# Nanobody replacements against arsenate reductase

Target, arsenate reductase: MVVIHHNPDCGTSRNVLNIIKAAGYTPTVIEYLKEGWTKAQLLALFAATNLTPKTALRVSKSPAQELGLLSEDVTEETILEAMLEYPILVNRPIVCSEKGVKLCRPSETVLDLLEKWPEDEFYKEDGERVITTA

Starting nanobody, numbered sequentially along the chain: AVQLQASGGGFVQPGGSLRLSCAASGFTSNNYVIGWFRQAPGKEREFVSYIFWSGGGTYYEDSVKGRFTISRDNSKNTVYLQMNSLRAEDTATYYCAALGYNYRTGLIDEYWGQGTQVTVSS

Modelled complex:
């Protein structure tokens, strides 16, 4: 069982999804920008990934700066509450499997979550090769 | 099975202190958050504070910052909430809860303890 919290507009998220499929999985795909987050969900994901709201914050191409979330004075709770209102603020993709939960940036880190890897070399959308053999 | 036992509630005057305890057992991993929530009469249950069992940090609702301190004792599998400078608006039933991501379902497993009553009144 593999679950991906996916943003289809994000190249890293697409690459991760494609690696999972190339490894032979049929993942459960959650489009978090459409579904939104609950506080319970984010707290559990951050516990499992060993992230905090601050380290899970998506800075680029998000309202993080406009909302004041980059200030040294901002609290983790303020960031978390903003993530509930603006789901794009949570970095992507977060992937879950029986091996754990990770924020898969860069894309190839998803391999740590898979029992089975792609048999052939995998290529990202930009042509970059992902090494899938020892 | 997962069990959470909350204790330490009571009656206290404004400005007083209480220490709540949440004894946790039956967890098979350290990848969960445990915390305190409260529910005043006629209100929805609200977040108070949480702590990551695996060392990820502590977080507080704005209204309790500087007055409440959450901590853990891993040798006793116990989480504490030290409540200082208590106010009448802190009167509520306090619940200990643990939240974990279920990677097999993609859902959140929630484990709730029994509530302990905190009453702050002159």
């Amino acid at each position: 069982m593999v679950v991906i919290h996916h943003n289809p507009d994000c190249g890293t998220s697409r690459n991760v999804l494609n690696i999972i499929k190339a490894a032979g999985y049929t993942p459960t795909v959650i489009e978090y920008l459409k579904e939104g987050w609950t506080k319970a969900q984010l707290l559990a994901l951050f516990a499992a990934t060993n992230l905090t709201p601050k380290t899970a914050l998506r800075v680029s191409k998000s309202p993080a700066q406009e909302l004041g979330l980059l200030s040294e004075d901002v609290t983790e709770e303020t960031i978390l509450e903003a993530m509930l209102e603006y789901p794009i603020l949570v970095n992507r993709p977060i992937v879950c499997s029986e091996k754990g939960v990770k924020l898969c940036r860069p894309s190839e880190t998803v391999l740590d979550l898979l029992e089975k890897w792609p048999e052939d070399e995998f290529y990202k959308e930009d042509g970059e090769r992902v090494i899938t053999t020892a | 099975a997962v069990q959470l036992q909350a204790s330490g509630g009571g009656f206290v005057q404004p400005g007083g202190s209480l220490r709540l305890s949440c004894a946790a057992s039956g967890f098979t991993s350290n990848n969960y958050v445990i915390g305190w929530f409260r529910q005043a009469p006629g209100k929805e249950r609200e977040f108070v504070s949480y702590i990551f069992w695996s060392g990820g940090g502590t977080y507080y609702e704005d209204s309790v910052k500087g007055r409440f301190t959450i901590s853990r004792d891993n040798s006793k599998n116990t989480v504490y909430l030290q409540m200082n400078s208590l106010r009448a608006e802190d009167t509520a039933t306090y619940y200990c809860a643990a939240l974990g991501y279920n990677y097999r379902t993609g859902l959140i497993d929630e484990y709730w303890g029994q509530g302990t009553q905190v009453t702050v009144s002159s």

All structures and binding effects described here were computed, and none was measured.

## Step 1: F52D+Y103V+R104V

In the starting binder, Phe52 lay against target Phe46 and Ala47, Tyr103 met target Ser97 and Glu98, and Arg104 grazed target Met1. With all three replaced, predicted binding was essentially unchanged, and the start remained the incumbent. Asp52 had no stable partner, Val103 kept Glu98, and Val104 still grazed Met1. A new contact between binder Phe47 and target Lys39 may have offset the losses.

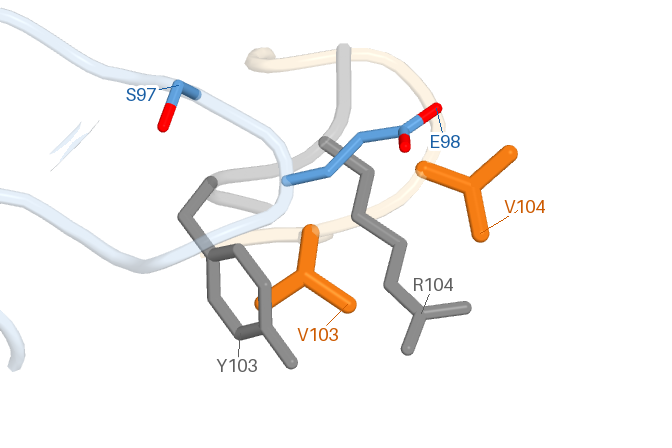
Y103V+R104V near target Ser97 and Glu98, with the old binder overlaid on the new pose (old side chains gray, new orange, target blue). Each close-up shows one of several predicted models, with close polar atoms joined by dashes; a bond that most other predictions lack is treated as absent in the text.

## Step 2: F52S+G57N+I108V

Phe52 was replaced along with Gly57, which had no steady partner, and Ile108, which rested on target helix residues Ala40, Gln41 and Ala44. The calculation showed no real preference, so the incumbent stayed. In a shifted pose, Ser52 only brushed target Ala47 and Val108 lost Ala44, while Asn57 reached target Asn50, perhaps compensating.

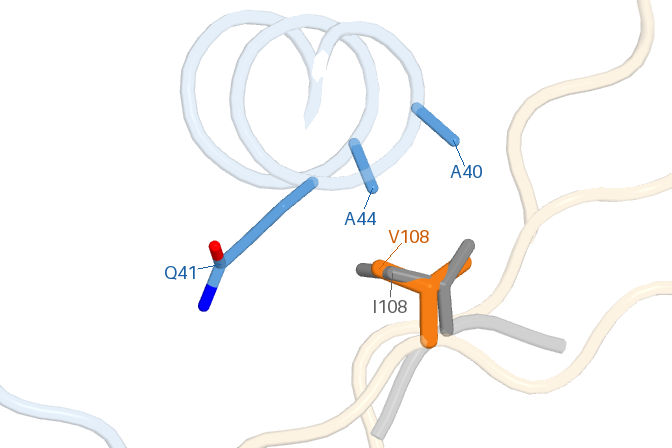
I108V beside target Ala40, Gln41 and Ala44.

## Step 3: G100S

Binder Gly100, in CDR3, made only glancing contact with target Ala44. Serine improved predicted binding, and this variant became the incumbent. Its contact was just as slight, so the interface did not explain the gain. Serine is less flexible than glycine and may have steadied the loop.

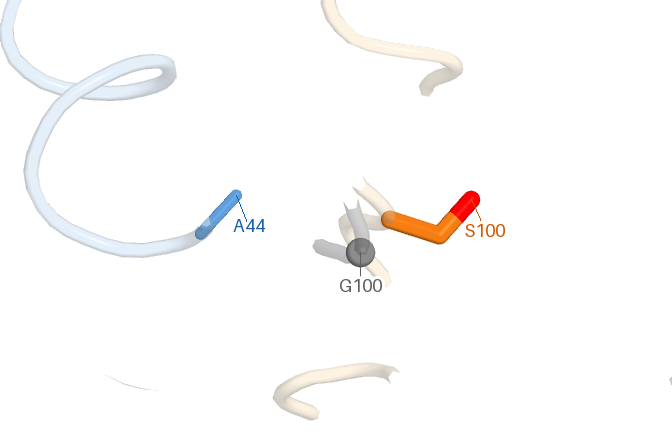
G100S beside target Ala44.

## Step 4: N31I+Y103W

Asn31 in CDR1 touched target Ala48, and Tyr103 touched target Ser97 and Glu98. Their replacement by isoleucine and tryptophan was disfavored by the calculation. No reliable pose emerged, leaving open whether the lost polar group or the larger ring was responsible.

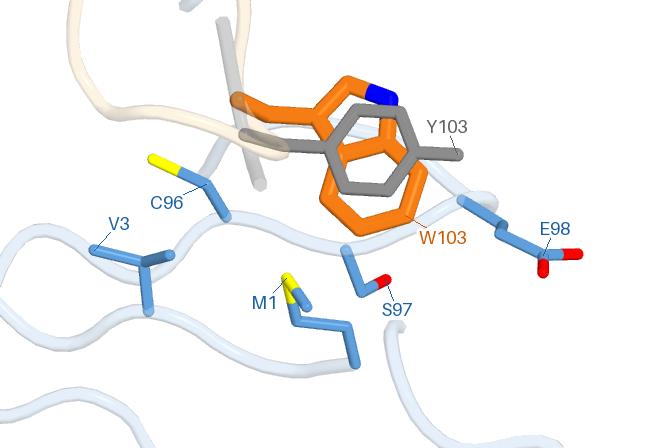
Y103W with target Met1, Val3, Cys96, Ser97 and Glu98.

## Step 5: S54R+Y103F

Ser54, which skimmed target Asn50, became arginine, while Tyr103 lost its hydroxyl. Predicted binding stayed about level, and neither replacement was kept. Arg54 settled against Asn50, and Phe103 retained target Ser97 and Glu98, suggesting that the ring sufficed for those contacts.

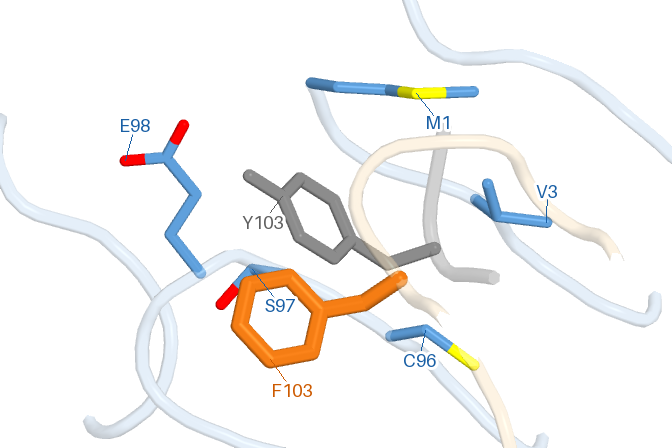
Y103F with target Cys96, Ser97 and Glu98.

## Step 6: Y103I+I108M

Isoleucine replaced the Tyr103 ring beside target Ser97 and Glu98, and methionine replaced Ile108 on the target's Ala40 helix. Predicted binding was reduced. The complex was too uncertain to assign contacts or separate the two effects.

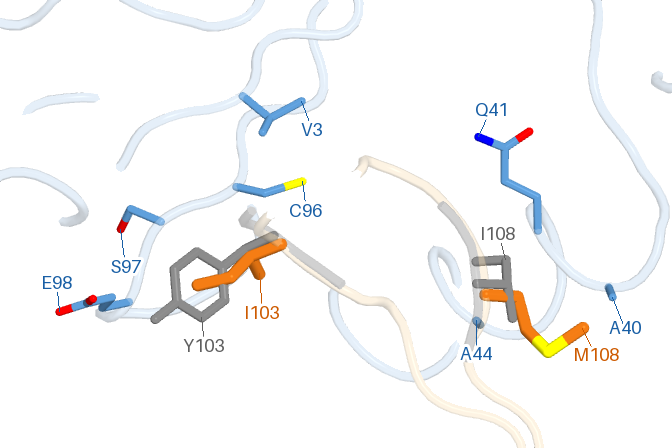
Y103I+I108M with target Ala40, Gln41, Ala44, Ser97 and Glu98.

## Step 7: S54N+S100G+E110L

Ser54, Ser100 and Glu110 lightly touched target Asn50, Ala44 and Ala40, respectively. The calculation disfavored this set of replacements. Asn54 gained a hydrogen bond to the target Ala47 backbone, binder Gly100 still grazed Ala44, and Leu110 found no lasting partner. Undoing the favorable G100S was a likely contributor.

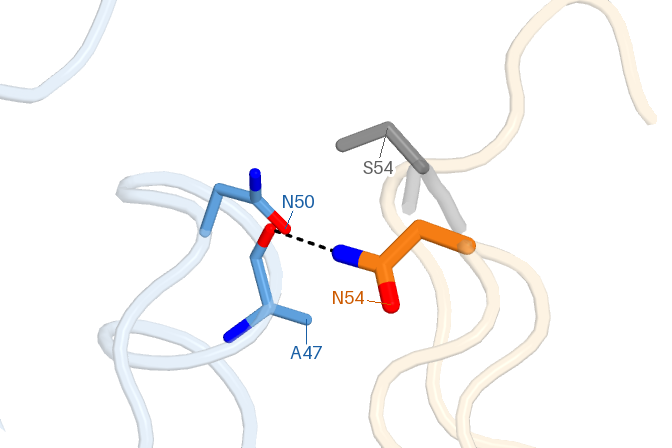
S54N beside target Ala47 and Asn50.

## Step 8: F52V+Y101M

Two aromatic rings were removed: Phe52, on target Phe46 and Ala47, and Tyr101, on target Leu45 and Cys96. Predicted binding fell. Val52 kept only Ala47, whereas Met101 kept both partners and added target Val101. Elsewhere, Tyr103 lost target Ser97 and Ile108 lost target Ala40, hinting that CDR3 sat less snugly.

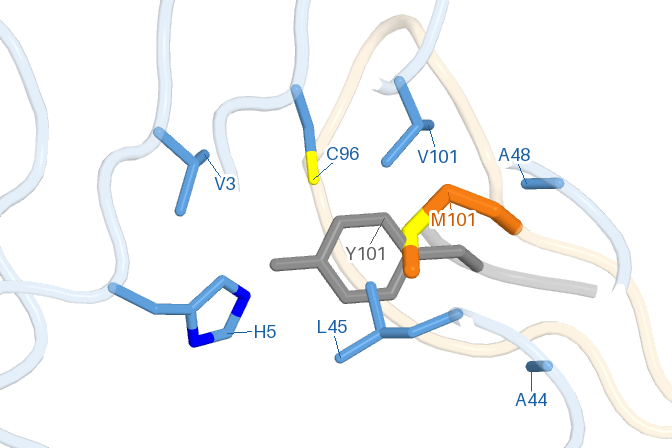
Y101M among target His5, Leu45, Cys96 and Val101.

## Step 9: L99E

Leu99 nestled against target Ala40 and Leu43. Glutamate there was strongly disfavored by the calculation. No dependable pose was obtained, but a carboxylate on this nonpolar patch would probably shed water without gaining a polar partner.

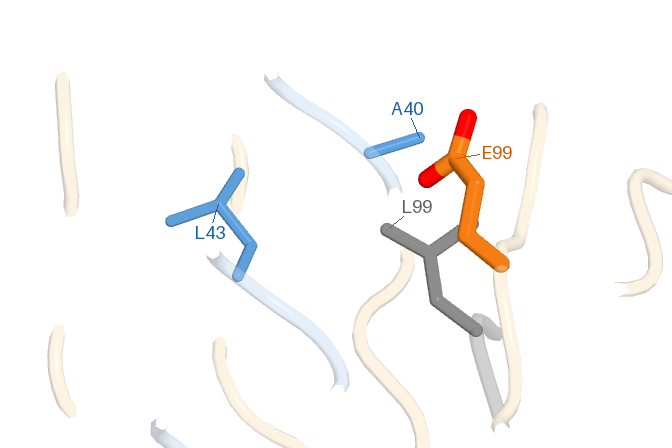
L99E beside target Ala40 and Leu43.

## Step 10: S54D+L99K

Ser54, at the edge of target Asn50, became aspartate, and Leu99, on target Ala40 and Leu43, became lysine. Predicted binding was greatly reduced, and the binder could not be placed with confidence. Together with step 9, this suggested that position 99 tolerated neither charge, although Asp54 may also have contributed.

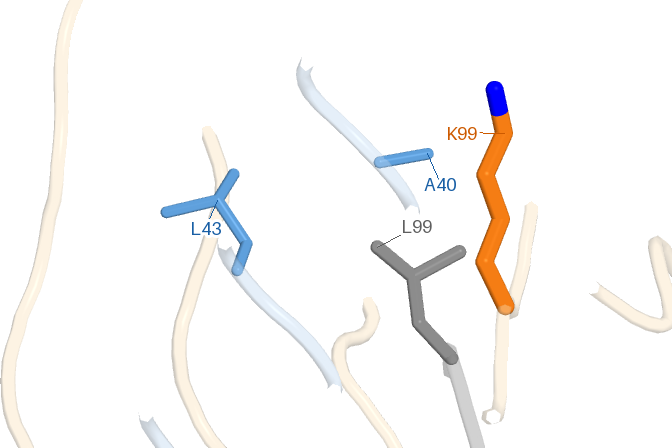
L99K beside target Ala40 and Leu43.

## Step 11: Y59I

Tyr59 in CDR2 spanned target Pro53 and Glu76. Replacing it with isoleucine reduced predicted binding. Ile59 touched target Glu77 instead, and its shorter, branched side chain probably could not bridge loop and helix as the ring had.

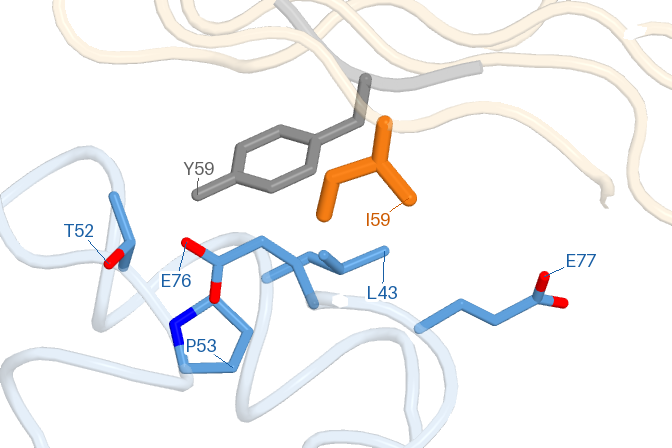
Y59I near target Pro53, Glu76 and Glu77.

## Step 12: Y50N+F52I

Tyr50 covered target Leu43, and Phe52 covered Phe46 and Ala47 on the same target helix. The double replacement was heavily disfavored, with no trustworthy pose. Since Phe52 had been removed without net cost in steps 1 and 2, loss of the Tyr50 ring was the likelier cause, though it was not tested alone.

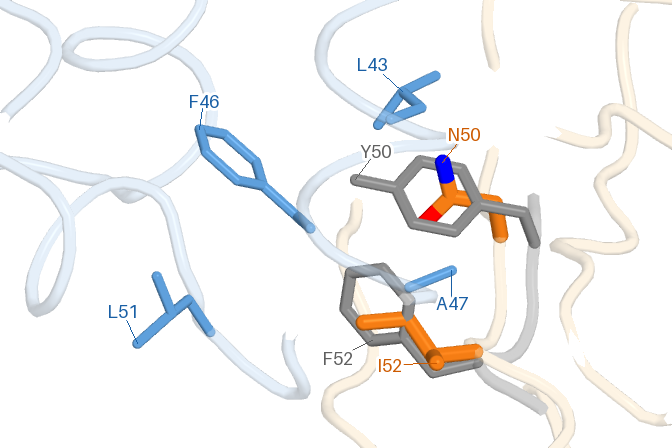
Y50N+F52I with target Leu43, Phe46, Ala47 and Leu51.

## Step 13: G106M+I108N

Gly106 scarcely reached target Val3, while Ile108 sat on target Ala40, Gln41 and Ala44. Predicted binding declined with methionine and asparagine in their places. Met106 reached target Thr28 and Ile30, and binder Tyr103 and Arg104 gained polar bonds to target Glu98. Asn108 kept only Ala40, hydrogen bonding to its backbone, and Leu99 lost that same residue. The added polar bonds apparently did not repay the lost helix packing.

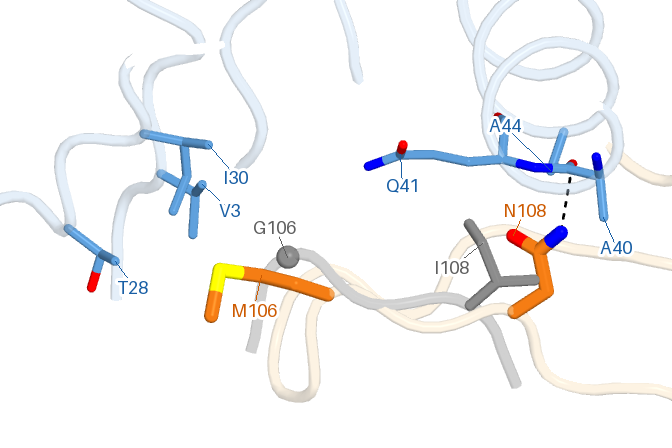
G106M+I108N with target Thr28, Ile30, Ala40, Gln41 and Ala44.

## Step 14: G57R+Y103V+I108V

Gly57 lacked a steady contact, Tyr103 met target Ser97 and Glu98, and Ile108 met target Ala40, Gln41 and Ala44. The calculation strongly favored the three replacements, which entered the incumbent. Arg57 lay along target Thr52 and hydrogen bonded to the target Leu51 backbone. Val103 kept Ser97, Val108 kept its helix contacts, and Tyr59 lost target Pro53. Arginine's reach into the target loop was a plausible reason for the gain, but no variant isolated it.

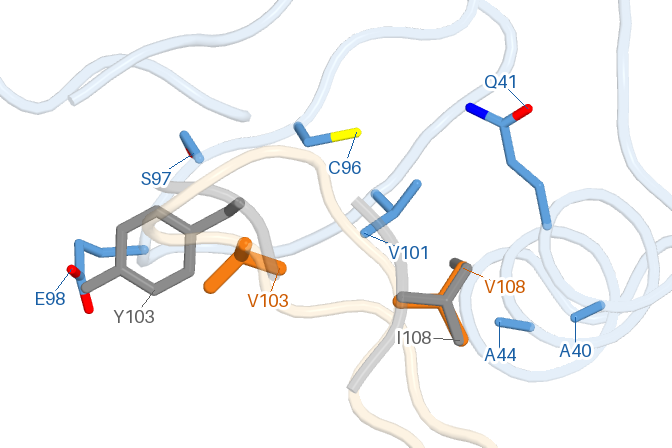
Y103V+I108V with target Ala40, Gln41, Ala44, Ser97 and Glu98.

## Step 15: L99N+Y101G

Leu99 rested on target Ala40 and Leu43. Tyr101 hydrogen bonded to target His5 and lay against target Ala44, Leu45 and Cys96. Replacing both sharply reduced predicted binding. The pose was unresolved, probably because asparagine and glycine left too little nonpolar surface facing the helix.

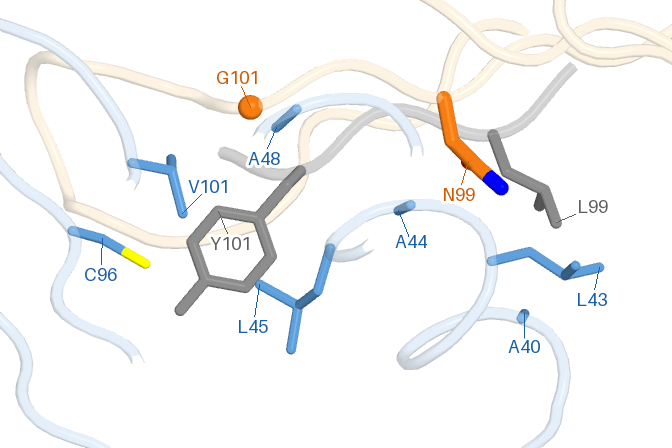
L99N+Y101G with target Ala40, Leu43, Ala44, Leu45 and Cys96.

## Step 16: F52E+V103Y

In the incumbent, Phe52 contacted target Leu43, Phe46 and Ala47, and Val103 contacted target Ser97. Predicted binding improved with glutamate and tyrosine, and both were carried forward. Glu52 kept only Ala47, but the restored Tyr103 now met target Ala48, Cys96, Gly100 and Val101. Tyr101 added target Ala48, and Tyr59 regained target Pro53. This broader aromatic packing may have outweighed the loss at position 52.

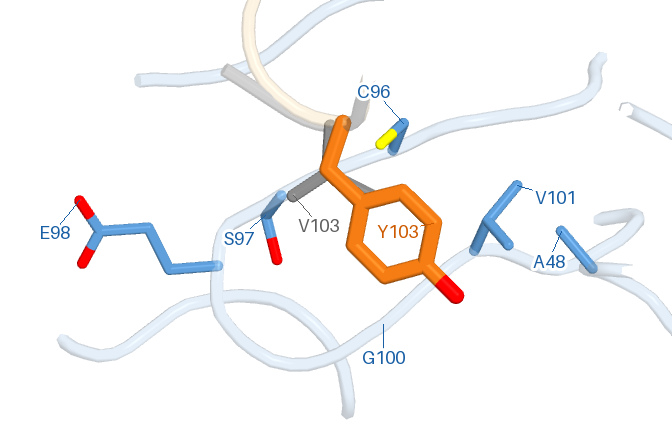
V103Y among target Ala48, Cys96, Gly100 and Val101.

## Step 17: E52S+G55T

Glu52 leaned on target Ala47, and Gly55 had no regular partner. Serine and threonine together were strongly disfavored. Ser52 hardly reached Ala47, Thr55 made no steady contact, and Tyr101 lost target Ala48. These small changes did not fully explain so large a drop; the loop may have needed glycine's backbone freedom at 55.

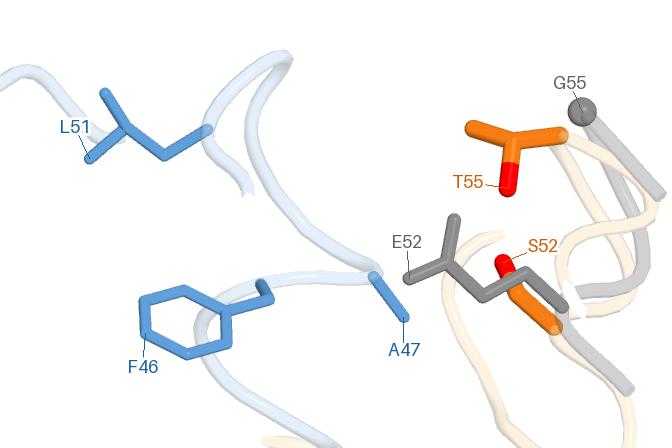
E52S+G55T near target Phe46, Ala47 and Leu51.

## Step 18: Y59H+Y103I+G106W

Tyr59 covered target Pro53, Glu76 and Glu77, Tyr103 occupied the patch around target Cys96, and the Gly106 backbone hydrogen bonded to target Gln41. Predicted binding was much reduced by the replacements. His59 hydrogen bonded to Glu77 but lost Pro53, Ile103 touched only target Cys96 and Glu98, and Trp106 kept the backbone bond while adding target Ile30. Framework residues Tyr60 and Lys65 lost their bonds to Glu77. Losses at both tyrosine sites probably exceeded the gains.

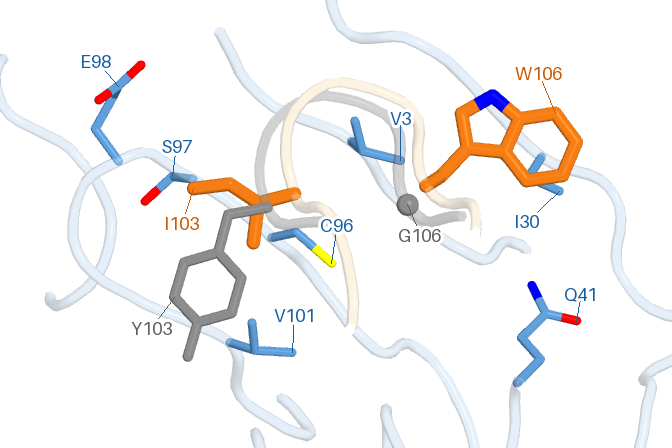
Y103I+G106W with target Ile30, Gln41, Cys96 and Glu98.

## The final incumbent and the target's preferences

The best design came from step 16. It carried F52E+G57R+G100S+I108V, and its predicted binding was far better than that of the start, with a confidently modelled interface.

Final sequence: AVQLQASGGGFVQPGGSLRLSCAASGFTSNNYVIGWFRQAPGKEREFVSYIEWSGGRTYYEDSVKGRFTISRDNSKNTVYLQMNSLRAEDTATYYCAALSYNYRTGLVDEYWGQGTQVTVSS

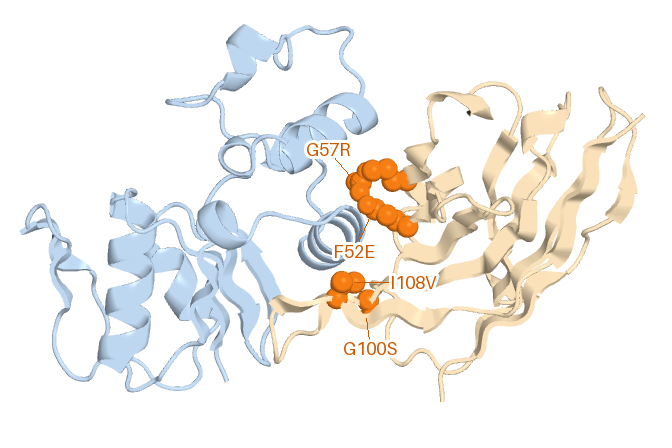
The final complex, with the target pale blue, the binder pale orange and side chains differing from the start as orange spheres.

The predictions favored nonpolar and aromatic cover of the target helix from Ala40 to Ala48: leucine at binder position 99, tyrosines at 50 and 101, and valine or isoleucine at 108. Tyr101 also hydrogen bonded to target His5, and serine was preferred to glycine at binder position 100.

Around that core, they favored tyrosine at 59 across target Pro53, Glu76 and Glu77. Arg57 on target Thr52, Glu52 on target Ala47 and Tyr103 by target Cys96 were favored within combinations, and preferences at 52 and 103 appeared to depend on context. Binder Lys65 and Arg104 added modelled salt bridges to target Glu77 and Glu98, respectively.

The calculations argued most directly against charge at 99 and isoleucine at 59. Combined replacements also warned against removing the rings at 50 or 101, placing asparagine at 108, or pairing Ser52 with Thr55. Extra hydrogen bonds did not rescue predicted binding in variants that gave up packing at 59 or 108.